Biochemist: The target is a DUF1214 domain-containing protein from Bordetella. Every structure here is computed, and so is every verdict on binding, which comes from how a prediction model scores each variant's interface, not from a measurement.
Target sequence: RAMPAQARLGASLPEDVTAMLLLADAAGRPLEGGQRYVLRFEADQLPPAGALWSLNAYDAQGYPVGNGFNRYALGDRDPVRYNPDGSLELYLQRDPPGPDDQANWLPTGEGAPGVILRIYLPQASVLAGRWVPPAARRVEAADD
Starting binder sequence: PSKEEIKEAMKKAVENEDFSPWLELAEENPQLMRMLMLTVLALRTGDLEKYEDKIEEAFKNYKEFTGDPSEEDIEEIKEELIEELKEKLQ

Folding the sequences together gives this model.
Amino acid sequence: RAMPAQARLGASLPEDVTAMLLLADAAGRPLEGGQRYVLRFEADQLPPAGALWSLNAYDAQGYPVGNGFNRYALGDRDPVRYNPDGSLELYLQRDPPGPDDQANWLPTGEGAPGVILRIYLPQASVLAGRWVPPAARRVEAADD
Amino acid sequence: PSKEEIKEAMKKAVENEDFSPWLELAEENPQLMRMLMLTVLALRTGDLEKYEDKIEEAFKNYKEFTGDPSEEDIEEIKEELIEELKEKLQ
């Protein structure tokens, strides 16, 4: 047995994968499926993963919600569009955003959705609690 | 997951706000994921009355979905979670 196969068979350890719940916006309000949110990672605040990271949205019934491009996940292995400064903006909303932003869309479904960040082979800052995910920012009526 | 694994994960969530063990159990189990999200919402809002019926419904669906643990074990897990939430939020 190779060490990777043994680790895979033993159990999920925090150093193999760490998951975090993103259930509230920047104002501390629970996420709502009828609202629109932007989740922004600064270039130096992308999830510190040795292997990869992904976001999954779950609907109010606990089932995964797909985004049309990558069924149930949106992460660094997908062809997401980074801003010129290296930051990443993801759109958390029930309906698709405009065509130029659909690659960065994570559908949230109805009700009180949950968004889960999974970090594979997380770096030490994740395990130590020094890195935390940013809060999603609600897009307010200024766009009306 | 066994009854003991579920109860320990729920205890860590409610007593310590450590949700990672529960998230791991819920990875491929939508009903455990729904129960977790509802539990976190109850803890964050302090409003168990708003979420208690939904939590009970999620446990009912879990019994129908999994069959393991037994129905009696799932009922025990539900009662313990609701009691712990009542104690925490009072």
């Amino acid at each position: 047995r190779a060490m990777p196969a043994q680790a895979r068979l033993g159990a999920s350890l925090p150093e193999d994968v760490t998951a975090m719940l993103l259930l509230a916006d920047a104002a501390g309000r629970p996420l709502e499926g009828g609202q629109r949110y932007v989740l922004r990672f600064e270039a130096d605040q992308l999830p510190p993963a040795g292997a990869l990271w992904s976001l999954n949205a779950y609907d109010a019934q606990g089932y995964p919600v797909g985004n049309g491009f990558n069924r149930y996940a949106l992460g660094d292995r997908d062809p997401v569009r980074y801003n010129p400064d290296g930051s990443l903006e993801l759109y958390l909303q029930r309906d698709p955003p405009g065509p130029d932003d659909q690659a960065n869309w994570l559908p949230t479904g109805e009700g009180a959705p949950g968004v889960i960040l999974r970090i594979y082979l997380p770096q030490a800052s994740v395990l130590a609690g020094r890195w935390v995910p940013p809060a999603a920012r609600r897009v307010e009526a200024a766009d009306d | 997951p066994s009854k003991e694994e579920i109860k320990e994960a729920m205890k860590k969530a409610v007593e310590n706000e450590d949700f990672s063990p529960w998230l791991e159990l819920a990875e491929e189990n939508p009903q455990l994921m729904r129960m977790l999200m509802l539990t976190v919402l109850a803890l964050r809002t302090g409003d168990l009355e708003k979420y208690e019926d939904k939590i009970e419904e999620a446990f009912k669906n879990y019994k129908e979905f999994t069959g393991d643990p037994s129905e009696e074990d799932i009922e025990e897990i539900k009662e313990e979670l609701i009691e712990e939430l009542k104690e925490k939020l009072q």
The starting binder is the first working design. Take tyrosine in place of Leu23, on helix 2, with tryptophan in place of Val40, on helix 3. Leu23 packs against the target's Ile116, and Val40 against the target's Leu23. Does this pair make a better binder?

Structural biologist: No, a worse one is predicted, so the working design stays as it is. The model doesn't settle on a placement for either new side chain, so there are no contacts to compare. Both are much bulkier than what they replace, and may not fit.

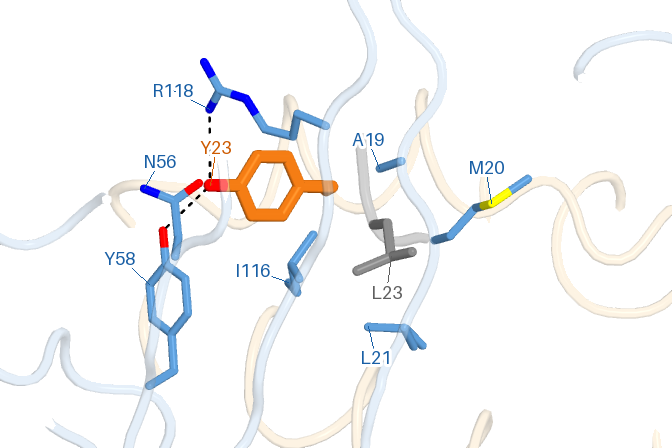
Tyrosine in place of the binder's Leu23 (orange, old side chain gray), near the target's Leu21, Tyr58 and Ile116 (blue). The close-ups each come from a single predicted structure, whose polar contacts are dashed; the discussion ignores those that don't recur across predictions.

Biochemist: Next, serine in place of Glu24 on helix 2, and tryptophan in place of Leu36 on helix 3. Glu24 only grazes the target's Ser12, while Leu36 packs on the target's Leu21. Would this candidate be preferred over the working design?

Structural biologist: No, the working design is predicted to bind better and is kept. The candidate's pose is too uncertain to read contacts from. Glu24 had little contact to lose, so the oversized tryptophan may matter more, though the two aren't separated.

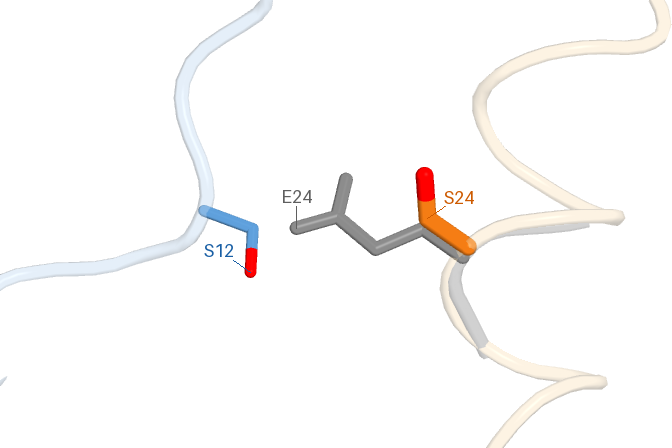
Serine in place of the binder's Glu24, laid onto the earlier design's pose, with the target's Ser12.

Biochemist: Consider two helix 3 substitutions, glutamate in place of Arg34 and glutamine in place of Met37. Arg34 hydrogen-bonds to the backbone of the target's Ala60 and packs on Ala60 and Gln61; Met37 packs on the target's Tyr58. What should happen to engagement?

Structural biologist: It probably weakens, and neither substitution is adopted. No reliable placement emerges for the new residues. One plausible cost is putting a polar glutamine where a greasy methionine met an aromatic ring.

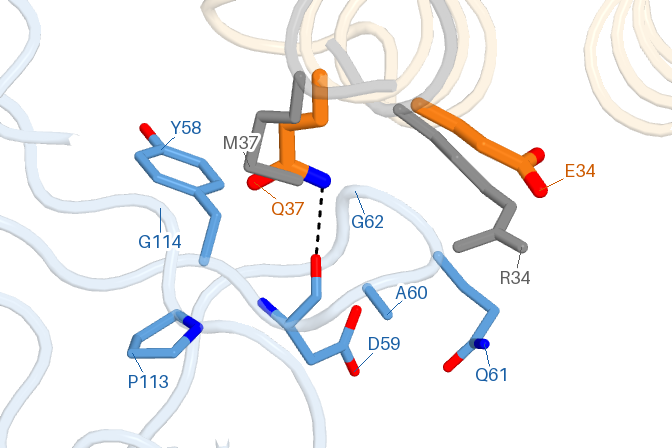
Glutamate in place of the binder's Arg34 and glutamine in place of Met37, near the target's Tyr58, Ala60 and Gln61.

Biochemist: What about phenylalanine in place of Leu23, together with asparagine in place of Arg34? The leucine still rests on the target's Ile116, and the arginine still bonds to the backbone of Ala60. Is that a better binder?

Structural biologist: By prediction, a worse one; the working design is unchanged. Again the model gives no dependable contacts. Asparagine is much shorter than arginine and may not reach the target's backbone, but phenylalanine could equally be at fault.

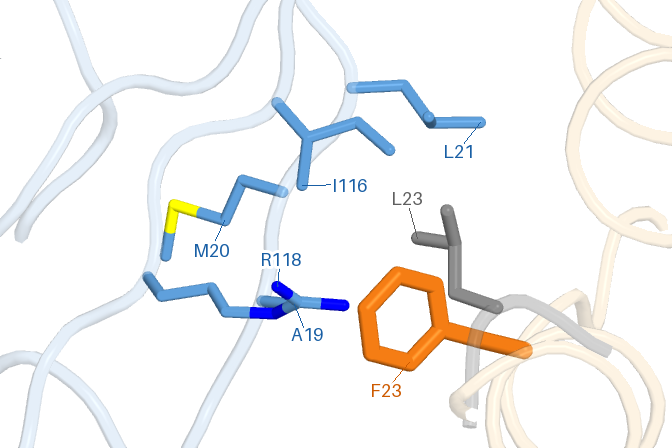
Phenylalanine in place of the binder's Leu23, near the target's Ala19, Leu21 and Ile116.

Biochemist: Now asparagine in place of Leu36 and aspartate in place of Arg44, both on helix 3. Leu36 covers the target's Leu21; Arg44 has no steady contact. Would you prefer this candidate?

Structural biologist: No, the working design is the predicted better binder and remains. The variant's interface isn't resolved with confidence. Asparagine is a poor match for a leucine neighbour, which may explain the loss, although aspartate's share is unknown.

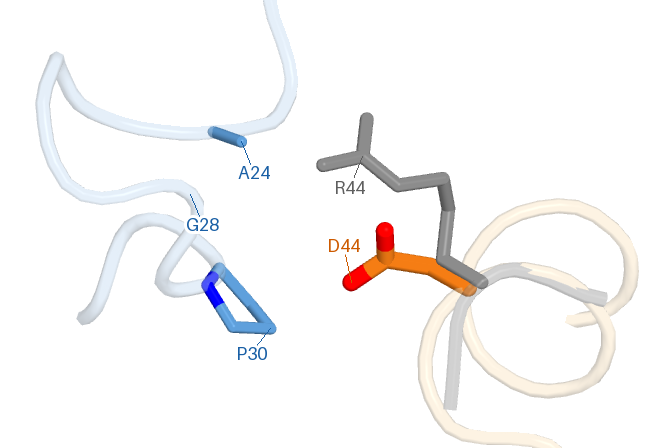
Aspartate in place of the binder's Arg44, laid onto the earlier design's pose, with the target's Ala24, Gly28 and Pro30.

Biochemist: Try valine in place of Met33 and glutamate in place of Val40, again on helix 3. Met33 packs on the target's Tyr58, Gly62 and Ile116, and Val40 on its Leu23. What is the likely consequence?

Structural biologist: Probably weaker engagement, so both are dropped. The new contacts can't be read with any confidence. Glutamate brings a charge to a spot that faces a leucine, and valine is smaller than methionine; either could hurt.

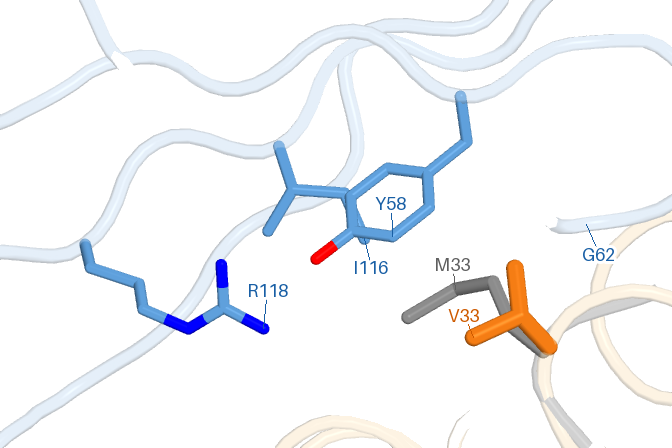
Valine in place of the binder's Met33, laid onto the earlier design's pose, with the target's Tyr58, Gly62 and Ile116.

Biochemist: Then go larger at that position: phenylalanine in place of Met33, with glutamate in place of Met37. Those methionines share the target's Tyr58, and Met33 also reaches Gly62 and Ile116. Does this improve the binder?

Structural biologist: No, it is predicted to be worse, and the working design carries on. The model is unsure where the new side chains sit. A charge replacing Met37 beside Tyr58 is a likely problem, but phenylalanine isn't cleared.

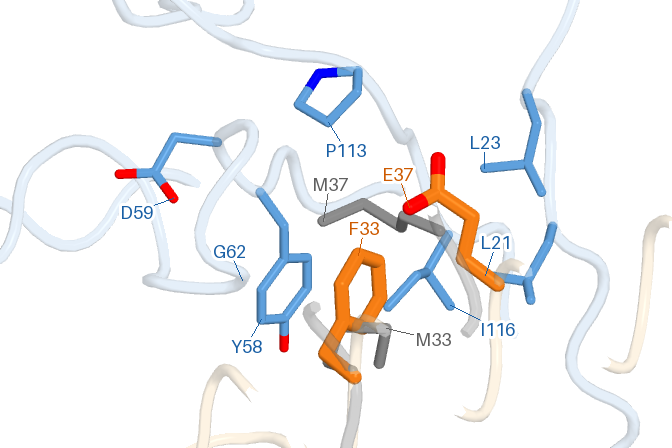
Phenylalanine in place of the binder's Met33 and glutamate in place of Met37, near the target's Tyr58, Gly62 and Ile116.

Biochemist: Consider proline in place of Leu23 on helix 2, and alanine in place of Leu41 on helix 3. Leu23 sits on the target's Ile116, Leu41 on the target's Pro30. Would this one be chosen over the working design?

Structural biologist: It would not; the working design is predicted to bind better and is retained. No trustworthy contacts appear. Proline tends to disrupt helices, so it may disturb helix 2 as well as remove the leucine, while alanine gives up most of Leu41's bulk.

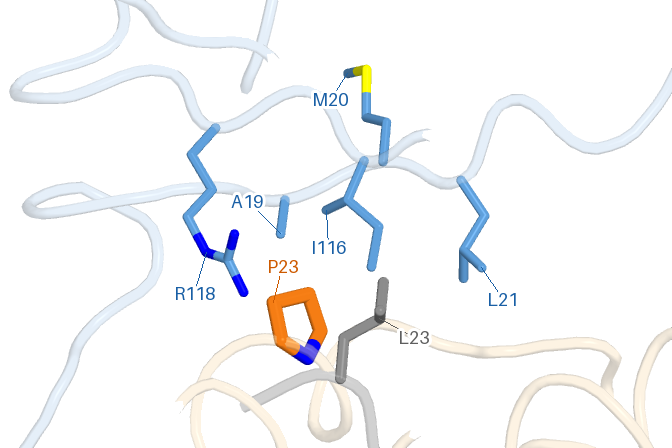
Proline in place of the binder's Leu23, laid onto the earlier design's pose, with the target's Ala19, Leu21 and Ile116.

Biochemist: Position 41 could instead turn polar: arginine in place of Leu41, with lysine in place of Phe65 on helix 4. Leu41 packs on the target's Pro30; Phe65 has no steady contact. What do you expect for engagement?

Structural biologist: Probably stronger engagement, and both substitutions enter the working design. Arg41 now hydrogen-bonds to the backbone of the target's Ala112 and Pro113 and packs on Ala112. Those bonds may account for the gain, but Lys65, still without a steady contact, can't be ruled out as a contributor.

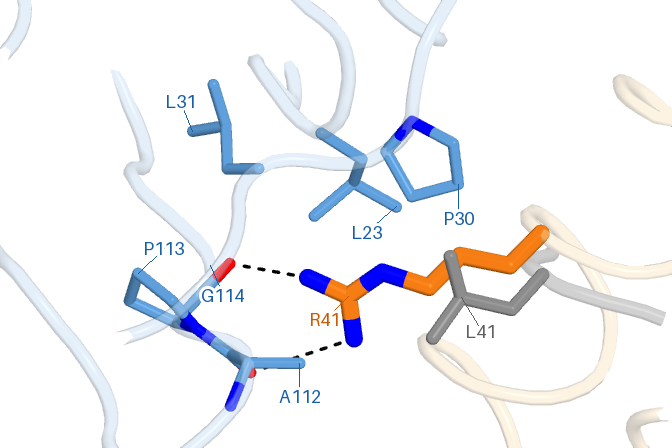
Arginine in place of the binder's Leu41, near the target's Pro30, Ala112 and Pro113.

Biochemist: Back to helix 3, with glutamine in place of Arg34 and arginine in place of Met37. Arg34 bonds to the backbone of the target's Ala60 and packs on Gln61; in the current model, Met37 packs on the target's Leu23. Is this a better binder?

Structural biologist: No, it is predicted to be far worse, and neither change is kept. The pose is not reliable enough to show new contacts. Arginine puts a positive charge where methionine lay against a leucine, a reasonable suspect, but glutamine came along with it.

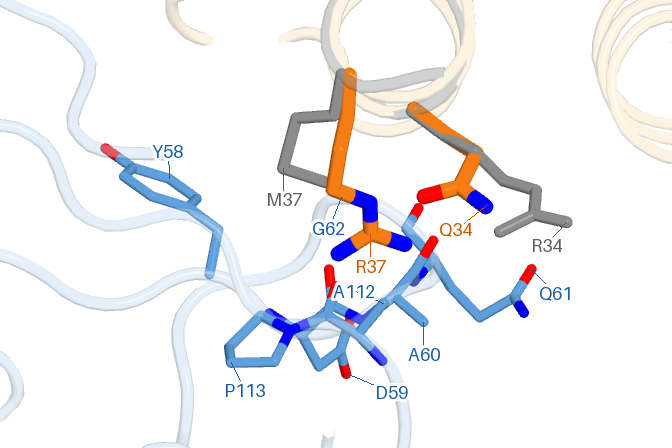
Glutamine in place of the binder's Arg34 and arginine in place of Met37, laid onto the earlier design's pose, with the target's Tyr58, Ala60 and Gln61.

Biochemist: So keep Met37 and test glutamine in place of Arg34 with serine in place of Thr66, a loop residue that has no steady contact. Arg34's contacts are as before. Would this candidate be preferred?

Structural biologist: Yes, by a wide margin in the predictions, and it becomes the working design. Gln34 keeps the hydrogen bond to the backbone of Ala60 and the packing on Gln61, and Met37 regains the target's Tyr58. Glutamine evidently can do arginine's job here without the charge, which shifts suspicion for the previous failure towards Arg37. The contacts barely change, though, so they don't explain so large a gain.

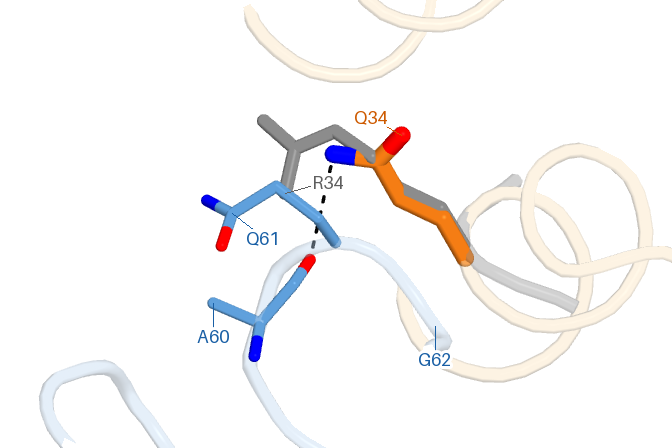
Glutamine in place of the binder's Arg34, near the target's Ala60, Gln61 and Gly62.

Biochemist: Take arginine in place of Glu27 on helix 2, and proline in place of Lys50 on helix 4. Glu27 forms a salt bridge with the target's Arg118; Lys50 just brushes the target's Pro30. Predict the effect.

Structural biologist: Probably weaker engagement, so the working design stands. Arg27 places like charge close to Arg118, where there had been an attraction. The binder's Leu23 gains contact with the target's Ala19 and Leu21, and Val40 with Leu21, but that doesn't rescue the candidate. Proline within a helix may add to the harm.

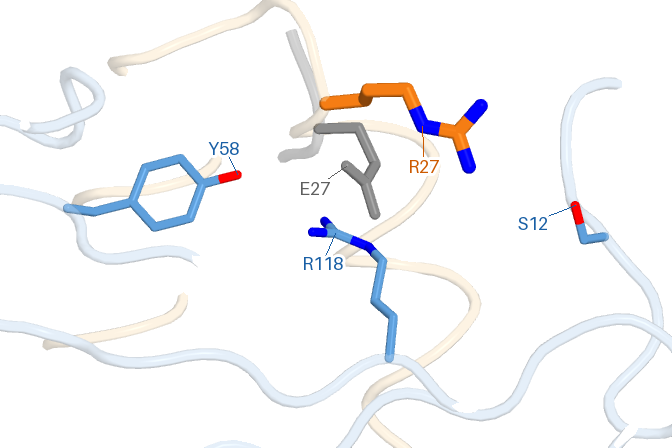
Arginine in place of the binder's Glu27, near the target's Ser12, Tyr58 and Arg118.

Biochemist: Now isoleucine in place of Arg44 on helix 3, and leucine in place of Ile77 on helix 5. Arg44 currently hydrogen-bonds to the backbone of the target's Leu21; Ile77 touches nothing steadily. Does the binder improve?

Structural biologist: Yes, it is predicted to be better, and both changes are carried forward. Ile44 gives up that bond and packs on the target's Ala24. Nearby, Arg41 and Thr45 pick up the target's Pro30, while Arg41 leaves the target's Leu23. A greasy residue seems to suit this small nonpolar neighbour, though Leu77 may contribute too.

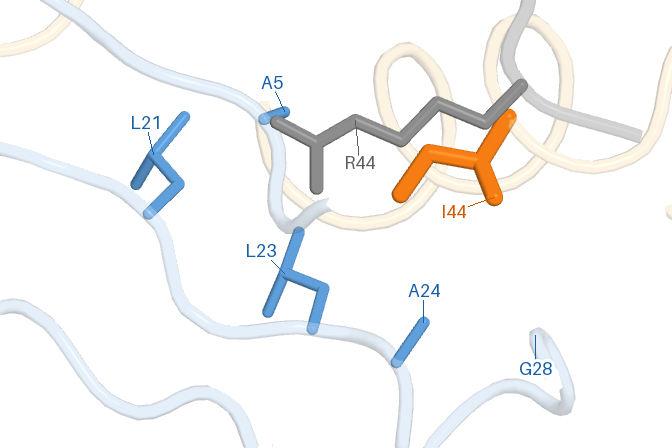
Isoleucine in place of the binder's Arg44, near the target's Leu21, Leu23 and Ala24.

Biochemist: If greasy works at 44, consider leucine in place of Gln34, with arginine in place of Glu17, a loop residue lacking steady contact. Gln34 holds the backbone of Ala60 and packs on Gln61. Would this beat the working design?

Structural biologist: No, the working design is predicted to bind far better and is kept. Leu34 still packs on Gln61 but cannot make the side-chain hydrogen bond to Ala60. The binder's Pro30 also loses the target's Gly62, and Met37 loses Tyr58. The missing bond is a likely factor; Arg17 makes no steady contact, yet isn't excluded.

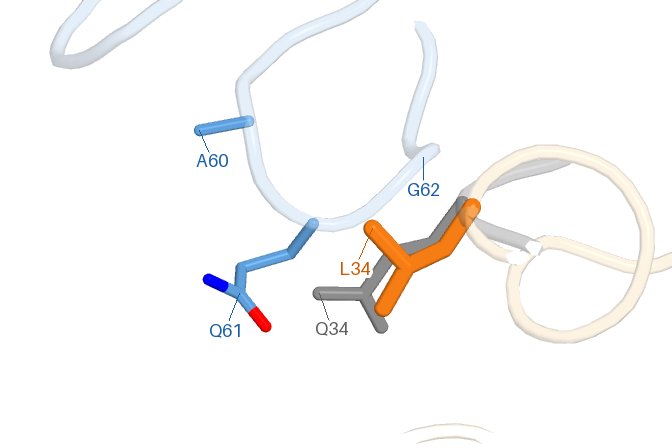
Leucine in place of the binder's Gln34, near the target's Ala60, Gln61 and Gly62.

Biochemist: How about aspartate in place of Glu17 and lysine in place of Arg41? Arg41 packs on the target's Pro30 and Ala112 and bonds to the backbone of Ala112 and Pro113. What follows for engagement?

Structural biologist: Probably no real change, so the working design is left alone. Lys41 keeps the backbone bond to Pro113 and the packing on Pro30, loses Ala112, and gains the target's Leu23. Asp17 touches the target's Ala5, and Ser20 its Ala11. Lysine, also long and positive, appears to be a workable stand-in.

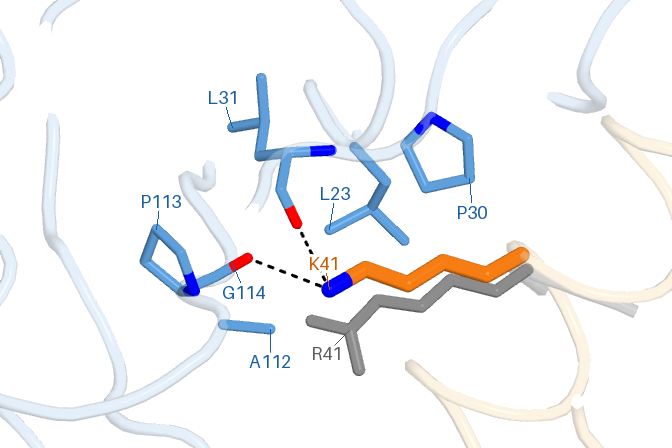
Lysine in place of the binder's Arg41, near the target's Pro30, Ala112 and Pro113.

Biochemist: Consider glycine in place of Glu17, and valine in place of the binder's Pro30 on helix 3. That proline packs on the target's Gly62 and Tyr63. Is this a better binder?

Structural biologist: No, a far worse one is predicted, and neither substitution is taken up. Val30 still packs on Gly62 and Tyr63, so its own contacts don't explain the drop. Around it, Met37 trades the target's Leu23 and Tyr58 for Ala60, and Arg41 swaps the backbone of Ala112 for that of Leu31. Whether Val30 or Gly17 is responsible remains open.

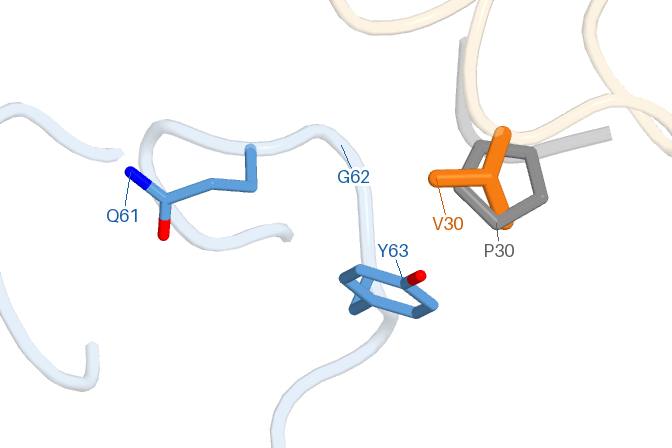
Valine in place of the binder's Pro30, near the target's Gln61, Gly62 and Tyr63.

Biochemist: Which design comes out best overall, then?

Structural biologist: The working design carrying Gln34, Arg41, Ile44, Lys65, Ser66 and Leu77. It is predicted to be far better than the start, with a confidently modelled interface.
Final binder sequence: PSKEEIKEAMKKAVENEDFSPWLELAEENPQLMQMLMLTVRALITGDLEKYEDKIEEAFKNYKEKSGDPSEEDIEELKEELIEELKEKLQ

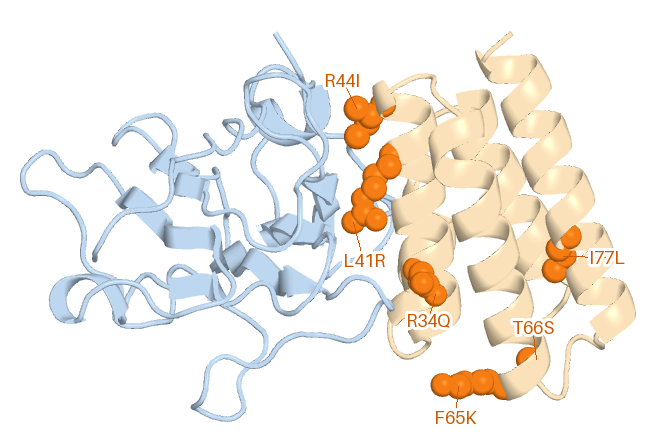
The whole final complex, target pale blue and binder pale orange, with side chains that differ from the start as orange spheres.

Biochemist: What does this target want from a binder?

Structural biologist: The predictions favor a greasy core on helices 2 and 3. Leu23, Met33, Met37 and Val40 meet the target's Leu21, Leu23, Tyr58 and Ile116, and Phe19 adds Ala7 and Leu21. Keep those side chains nonpolar and close to their present size: larger, smaller, polar or charged replacements all sit in weaker candidates, though always alongside a second change. Leu36 follows the same pattern.

Around that core, polar groups need specific partners. Position 34 wants a side chain that can reach and bond to the backbone of Ala60; glutamine looks best, while glutamate, asparagine and leucine appear only in losing pairs. Position 41 favors a long, positive residue for the backbone near Pro113. Glu27 should stay negative opposite Arg118, and Ser20 bonds to the backbone of Arg8 and Leu9. Isoleucine suits position 44 beside Ala24, and Lys65 ends up bonded to Tyr63. Keep the binder's Pro30 too, with the caution that its replacement was never tested alone. Above all, avoid charge in the greasy core and proline inside the contacting helices' middle stretches.